# Editing a nanobody against a rosid SWIM-type domain protein

## The starting interface

The target was a SWIM-type domain-containing protein from rosids, possibly a single domain of it, and the binder was a 118-residue nanobody (VHH).

Target sequence: MESVASNSTSPDHRHRHRRFGLTQPVSDRIARALRHQLLLLHRSDSLFFVLGATANVYTVNLSSNPSCTCPDRVTPCKHILFVFMRVLGVSPDDKCLRRRTLRPCQLSRLLSTPTLPEAMAGATLRERFHQLFFPSKE

Starting design: QVQLQESGGGLVQPGGSLRLSCAASGSISDFVLVGWYRQVPGKERELVATITSEGSTNFADSARGRFTISRGNAKNTVYLQMNNLKPEDTAVYYCWSQSRGRNFGPTWGQGTQVTVSS

Predicted starting complex, target first:
Amino acid sequence: MESVASNSTSPDHRHRHRRFGLTQPVSDRIARALRHQLLLLHRSDSLFFVLGATANVYTVNLSSNPSCTCPDRVTPCKHILFVFMRVLGVSPDDKCLRRRTLRPCQLSRLLSTPTLPEAMAGATLRERFHQLFFPSKE
Amino acid sequence: QVQLQESGGGLVQPGGSLRLSCAASGSISDFVLVGWYRQVPGKERELVATITSEGSTNFADSARGRFTISRGNAKNTVYLQMNNLKPEDTAVYYCWSQSRGRNFGPTWGQGTQVTVSS
């Protein structure tokens, strides 16, 4: 946290934003999720397979505690935010982007939301992903 | 190398119940995400249920309300309890897991057949 440990930082920290300063780091992650070249490879109900900028594939699980397989320990990570905003159309101003948990009604609504086609990778990449991630039944 | 072993499949009458087990072998004890997929011949595998290392669960619409997913006490086992089974639940059920990290593909089990027939 850049505005951190001010001296009395943590408990005494000046400025509400510092206590809720989580919005600033989340705001930066929201901006990156909107600008980065992230693409959706596949969706299995609550699982979203996301192609990252370095060609790694990360799995976002949209549950009451959304999670991602990426190495970033900060949650929500940019892959989760990409799913909310670019795959499911959640507004960047929505407070659910800033929380670790979803209420049951929020989760149900999100899981029922169709994938926005603009977030999808091209057909060639999607087919290659399918061949690599879902081996033939034989 | 980590392997997943399913068990508990079989033949059951409509309305019946089965409990599938998935046990991890090898050294992996912490899955970030574990789930069950199923496959009917000629179709793609479809998600049935997931559970995270923190215990959060999700279900596909076809399973919601009839199936539950849980972790065993040993933490290397995941169970799928299937109740009120219907003929359309007939499929090969695969355990599936994913660890944290880059470039990891999922680990799949060998599959266990579930047949619901009167």

All structures and binding changes here were computer predictions rather than experimental observations. Numbering ran sequentially along each chain, not by an antibody scheme.

The binder's Leu33, Tyr37, Leu47, Thr50 and Trp96 gathered around target Leu47, on a strand. CDR2 hydrogen-bonded to target Ser46, Leu62 and Asn65, while CDR3 followed the target loop from Cys68 to Cys70. Binder Arg45, Pro106 and Trp108 covered the target's Phe133–Pro135 segment.

Each variant was made from, and compared with, the baseline, meaning the best design up to that point.

## CDR3 at the target's strands and loop

The edit p.Trp96Val was computed to be strongly unfavorable. The tryptophan had rested on target Leu47 and Phe49, and with valine no reliable pose emerged. Valine was hydrophobic too, but probably far too short to cover the same surface.

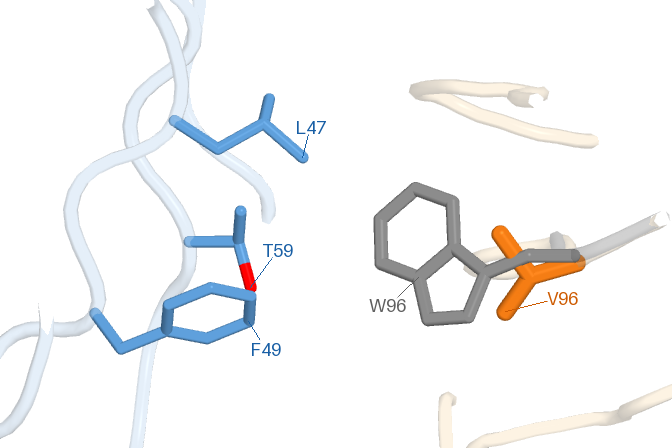
The p.Trp96Val variant laid onto the baseline pose near target Leu47, Phe49 and Thr59, with the old side chain gray, the new one orange and target residues blue. Throughout, dashed lines are the polar contacts of just the one model drawn; a bond that most other predictions lack is treated as absent in the text.

With p.Ser99Ala, predicted binding was essentially unchanged. Both side chains only grazed target Thr69, suggesting that the hydroxyl contributed little. The starting design remained the baseline.

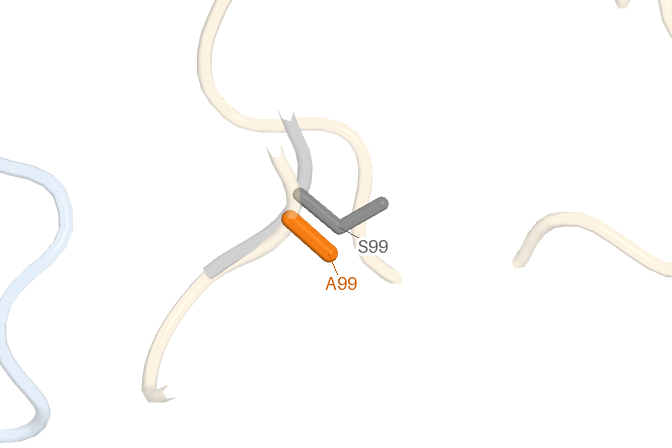
The p.Ser99Ala site, with no target residue close enough to be drawn.

## CDR2 and the neighboring loops

The p.Thr52Asn variant outperformed the baseline in silico and replaced it. Threonine had brushed target Asn61 and Ser67, and asparagine extended that light contact to Ser63 and Asn65. Binder Glu54 also gained a hydrogen bond to target Asn65. An amide plausibly suited this polar loop, although the direct contacts remained faint.

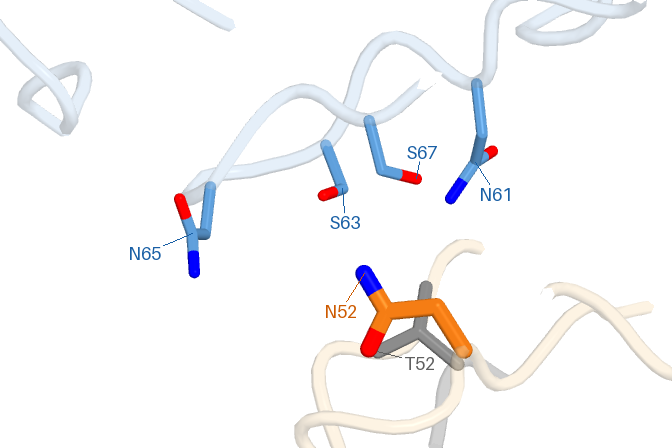
The p.Thr52Asn edit beside target Asn61, Ser63, Asn65 and Ser67.

For p.Leu33Thr + p.Ser56Ala + p.Arg102Leu, predicted binding was much weaker, and no dependable pose was found. Binder Leu33 had packed against target Leu47 and Asn61, Ser56 had skimmed target Ser63 to Asn65, and Arg102 had lacked a stable partner. The leucine had the most contact to lose, but this variant alone could not assign the cause.

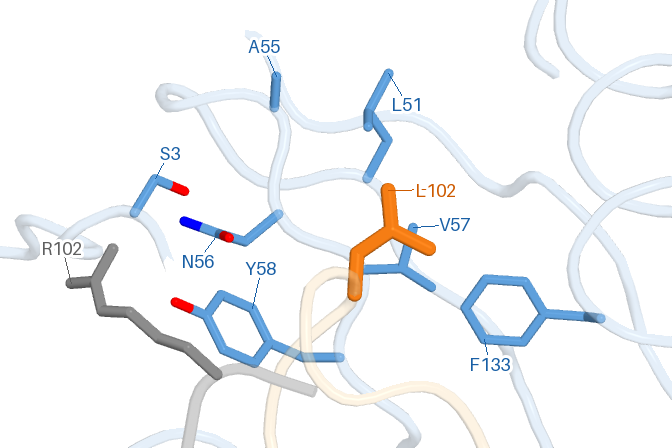
The p.Arg102Leu edit laid onto the baseline pose, near target Asn56, Val57, Tyr58 and Phe133.

## CDR1 and CDR3 around target Thr59 and Thr69

The edit p.Gln98Ser was computed to be neutral and was not kept. Glutamine had hydrogen-bonded to target Thr59 and leaned on Thr69, whereas the shorter serine hardly reached either. New contacts may have compensated: binder Glu44 hydrogen-bonded to target His130, and binder Trp96 and Trp108 packed against target Phe133.

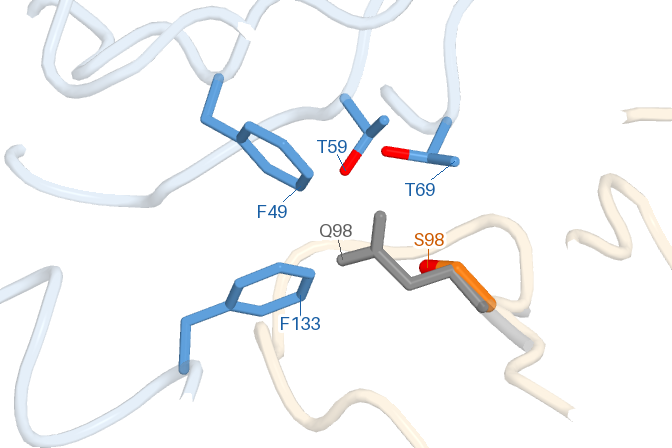
The p.Gln98Ser edit with target Phe49, Thr59, Thr69 and Phe133.

On its own, p.Leu33Thr underperformed by a wide margin in silico. Leucine's contacts with target Leu47 and Asn61 gave way to an uncertain pose, probably because threonine was too small and polar to cover the target leucine. This edit was therefore sufficient to explain the earlier triple variant's result.

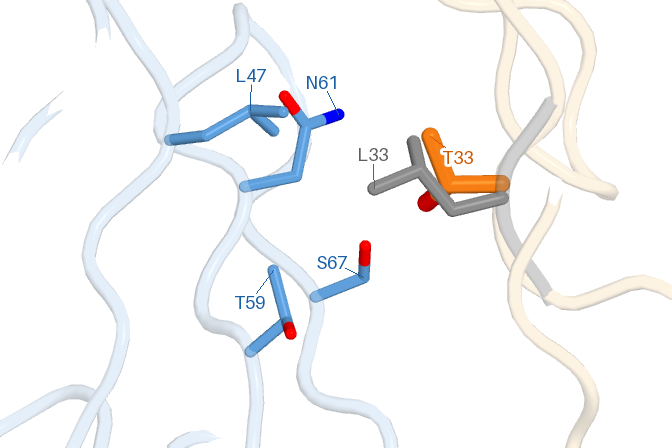
The p.Leu33Thr variant laid onto the baseline pose, near target Leu47, Thr59, Asn61 and Ser67.

The combination p.Leu33His + p.Asn52Leu + p.Phe104Leu was computed to be highly unfavorable and could not be placed with confidence. It put a polar ring where leucine had met target Leu47, and a nonpolar side chain beside the target's serine- and asparagine-rich loop. It also replaced a phenylalanine that had only grazed target Phe133. Either of the first two edits was a plausible cause, but none was isolated.

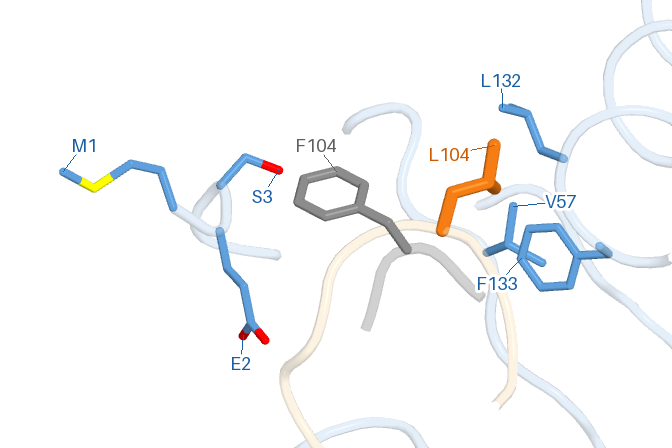
The p.Phe104Leu edit laid onto the baseline pose, near target Val57, Leu132 and Phe133.

Predicted binding became far weaker with p.Gly101Arg. Glycine had formed a backbone-to-backbone hydrogen bond with target Thr69, and the arginine variant had no well-defined pose. So close an approach may have left no room for a side chain, or required a backbone shape that only glycine readily adopts.

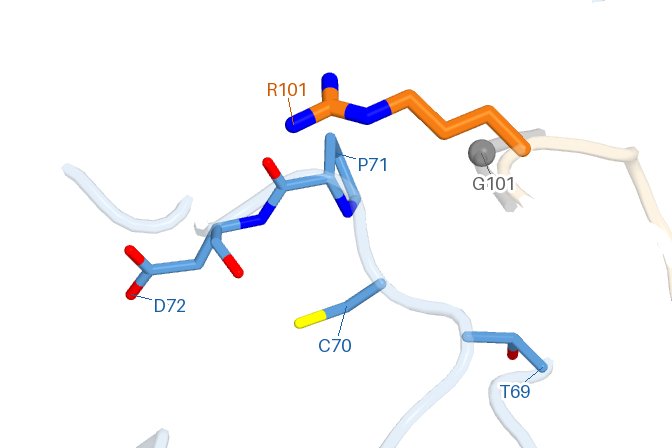
The p.Gly101Arg variant laid onto the baseline pose, beside target Thr69, Cys70, Pro71 and Asp72.

## The rim formed by CDR2 and CDR3

The p.Glu54Arg variant markedly underperformed in silico. Glutamate's hydrogen bond to target Asn65 was lost, and the new arginine lay close to target Arg100. Repulsion between the positive charges was the likely reason.

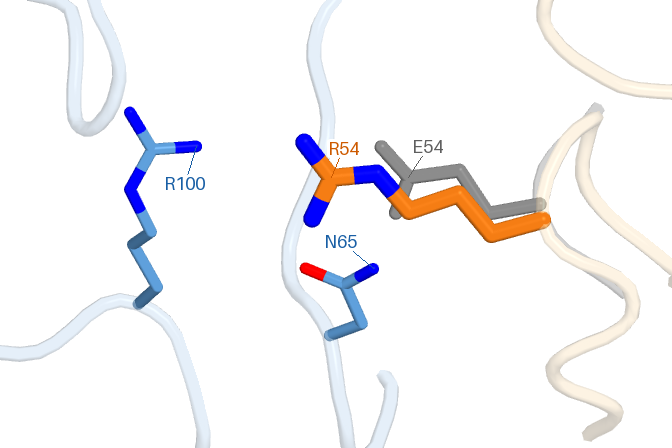
The p.Glu54Arg edit with target Asn65 and Arg100.

After p.Arg102Ser, predicted binding stayed about level, and the baseline was retained. Arginine had made no persistent contact, and serine only brushed target Val57. Neighboring binder Asn103 gained a hydrogen bond and packing with target Asn56, without evident benefit.

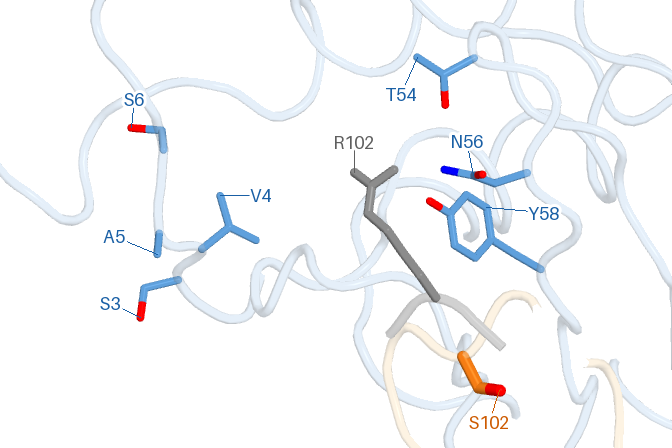
The p.Arg102Ser edit near target Ser3, Thr54, Asn56 and Tyr58.

The edit p.Asn52Ser performed on a par with the baseline in silico and was not adopted. Of the target residues that asparagine had lightly touched, serine retained only Asn61, and binder Glu54 lost its hydrogen bond to target Asn65. That bond therefore seemed dispensable, and the contacts did not fully explain asparagine's earlier advantage over threonine.

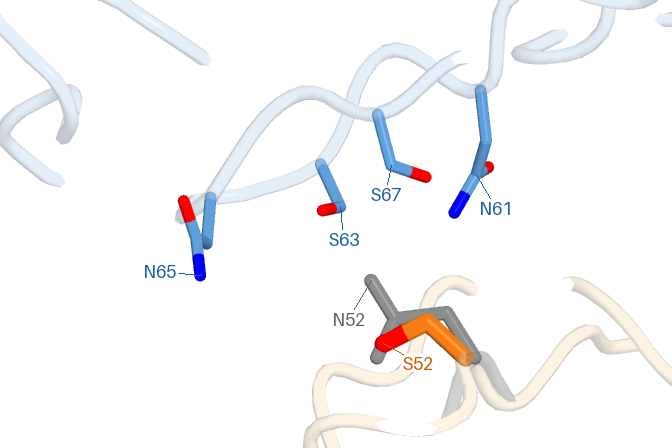
The p.Asn52Ser edit beside target Asn61, Ser63, Asn65 and Ser67.

## The binder surface over target Leu47 and Asn61

With p.Leu33Tyr, predicted binding was much weaker. No trustworthy pose replaced the one in which leucine had met target Leu47 and Asn61. Tyrosine was probably too bulky, which, together with the threonine and histidine variants, suggested a site suited to a medium-sized aliphatic side chain.

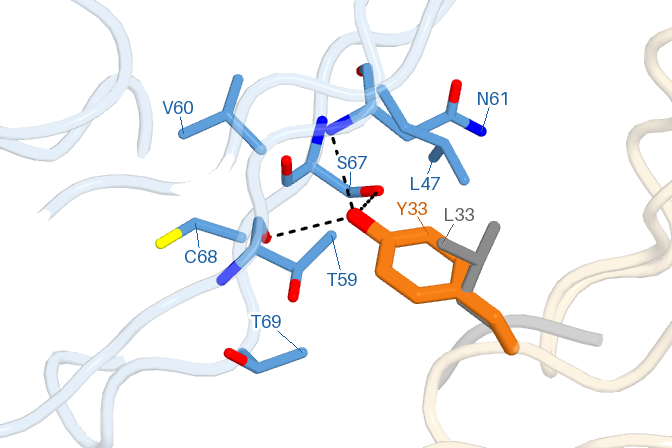
The p.Leu33Tyr edit among target Leu47, Thr59, Asn61 and Thr69.

The variant p.Thr50Asn + p.Asn52Lys + p.Arg102Lys was computed to be very unfavorable, and its pose was unresolved. Binder Thr50 had packed against target Leu47, and asparagine lacked its methyl group. Lysine brought length and charge to position 52, beside the target's polar loop, while position 102 had held no lasting contact. The first two edits were the likelier causes, though their effects could not be separated.

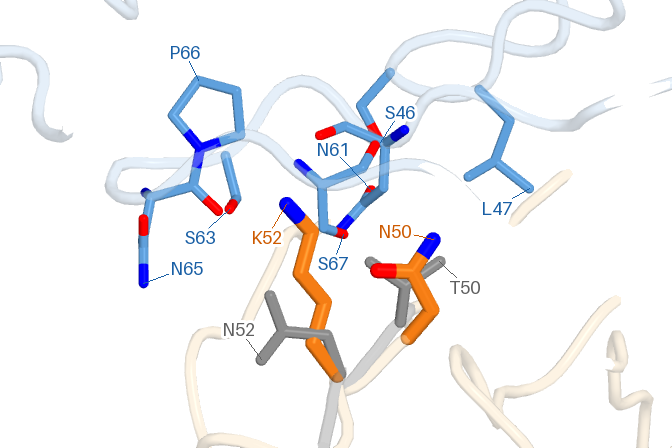
The p.Asn52Lys and p.Thr50Asn edits laid onto the baseline pose, near target Leu47, Asn61, Ser63 and Asn65.

## CDR2 along the target's polar loops

The edit p.Glu54Gly left predicted binding roughly unchanged and was not carried forward. The hydrogen bond to target Asn65 disappeared, as did the packing of binder Gln98 against target Thr69. Meanwhile, binder Ser56 bonded to target Ser63, and binder Asn103 settled against target Val57 and Phe133. Since glycine was tolerated, arginine's penalty at this position probably came from what it added.

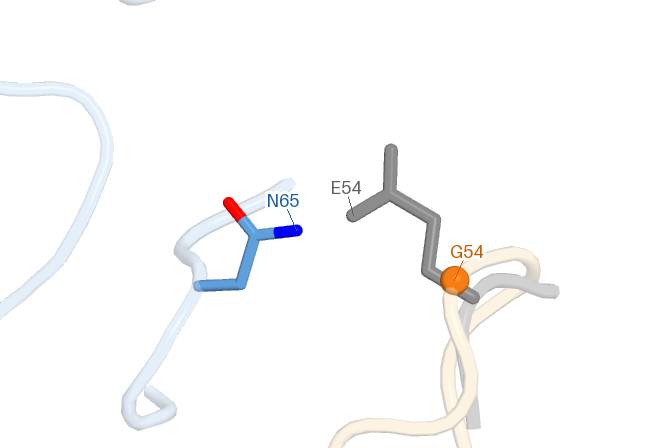
The p.Glu54Gly edit beside target Asn65.

Predicted binding was stronger with p.Asn58Thr, which entered the baseline. Threonine preserved asparagine's hydrogen bond to target Ser46 and its packing against Ser46 and Ser63. It gave up a bond to the backbone of target Leu62, and binder Leu33 lost its packing against target Leu47. These contacts did not account for the gain, although a β-branched residue may have steadied the binder's own strand.

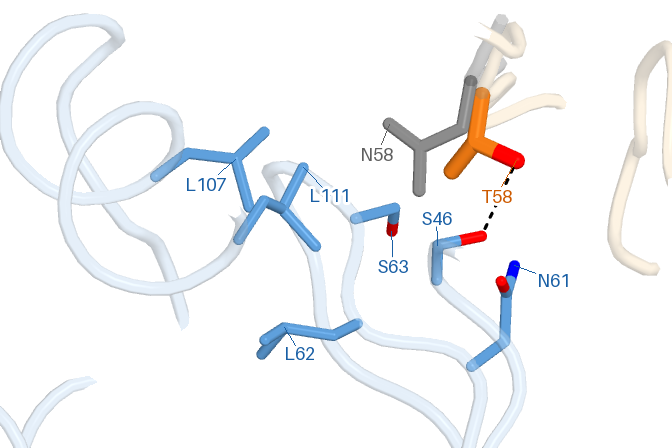
The p.Asn58Thr edit with target Ser46, Asn61, Leu62 and Ser63.

## Nonpolar positions in CDR1 and CDR3

The combination p.Val32Ile + p.Leu33Ile + p.Phe104Ile outperformed the baseline in silico and was carried forward. Binder Val32 had only skimmed target Cys68 and Thr69, whereas the longer isoleucine packed against Thr69. Binder Ile33 met target Leu47, Thr59 and Asn61, where leucine had by then packed only against Asn61. Position 104 had no stable contact before or after.

Elsewhere, binder Ser56 hydrogen-bonded to target Ser64, and binder Arg102 rested on target Pro71. Fuller CDR1 packing was a plausible explanation, but no edit could be credited individually.

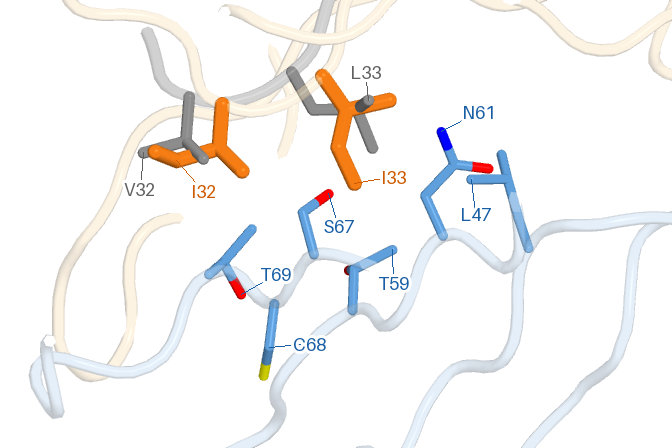
The p.Leu33Ile and p.Val32Ile edits near target Leu47, Thr59, Asn61 and Thr69.

## The whole complex

The best design overall carried p.Val32Ile + p.Leu33Ile + p.Thr52Asn + p.Asn58Thr + p.Phe104Ile. Its predicted binding was far stronger than that of the starting design, and its interface was modelled with confidence.

Final design: QVQLQESGGGLVQPGGSLRLSCAASGSISDFIIVGWYRQVPGKERELVATINSEGSTTFADSARGRFTISRGNAKNTVYLQMNNLKPEDTAVYYCWSQSRGRNIGPTWGQGTQVTVSS

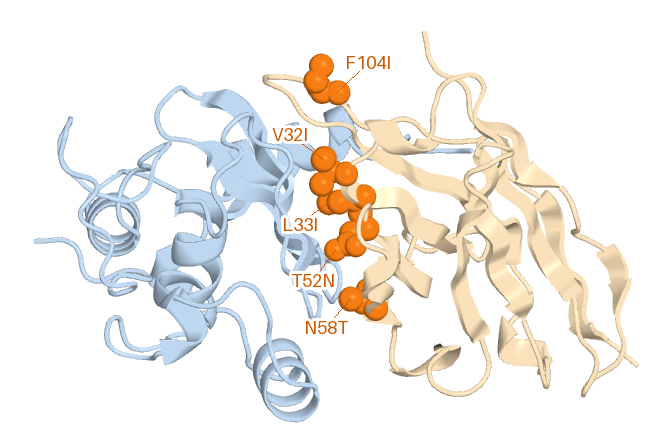
The final complex, with the target pale blue, the binder pale orange and the side chains that differ from the start as orange spheres.

## What the target asks of a binder

The predictions favored nonpolar cover for target Leu47 and Phe49, with a large aromatic at binder position 96 and leucine or isoleucine at 33. Binder Tyr37, Leu47 and Thr50 completed this patch, while Tyr37, Pro106 and Trp108 covered the target's Phe133–Pro135 segment; of these, only Thr50 was edited, and never alone. Along target Thr69, the preferred design kept Gly101 for backbone pairing and carried Ile32 for packing.

At the target's polar loops, the predictions favored small, uncharged polar side chains: asparagine or serine at binder position 52 and threonine at 58. Binder Glu54 formed a salt bridge with target Arg100 in the final model, although glycine had been tolerated there. Positions 98, 99 and 102 accepted smaller residues with little computed effect.

The predictions argued against shrinking binder Trp96, placing a polar or bulky residue at 33, adding a large side chain at 101, or presenting a positive charge to target Arg100 from position 54.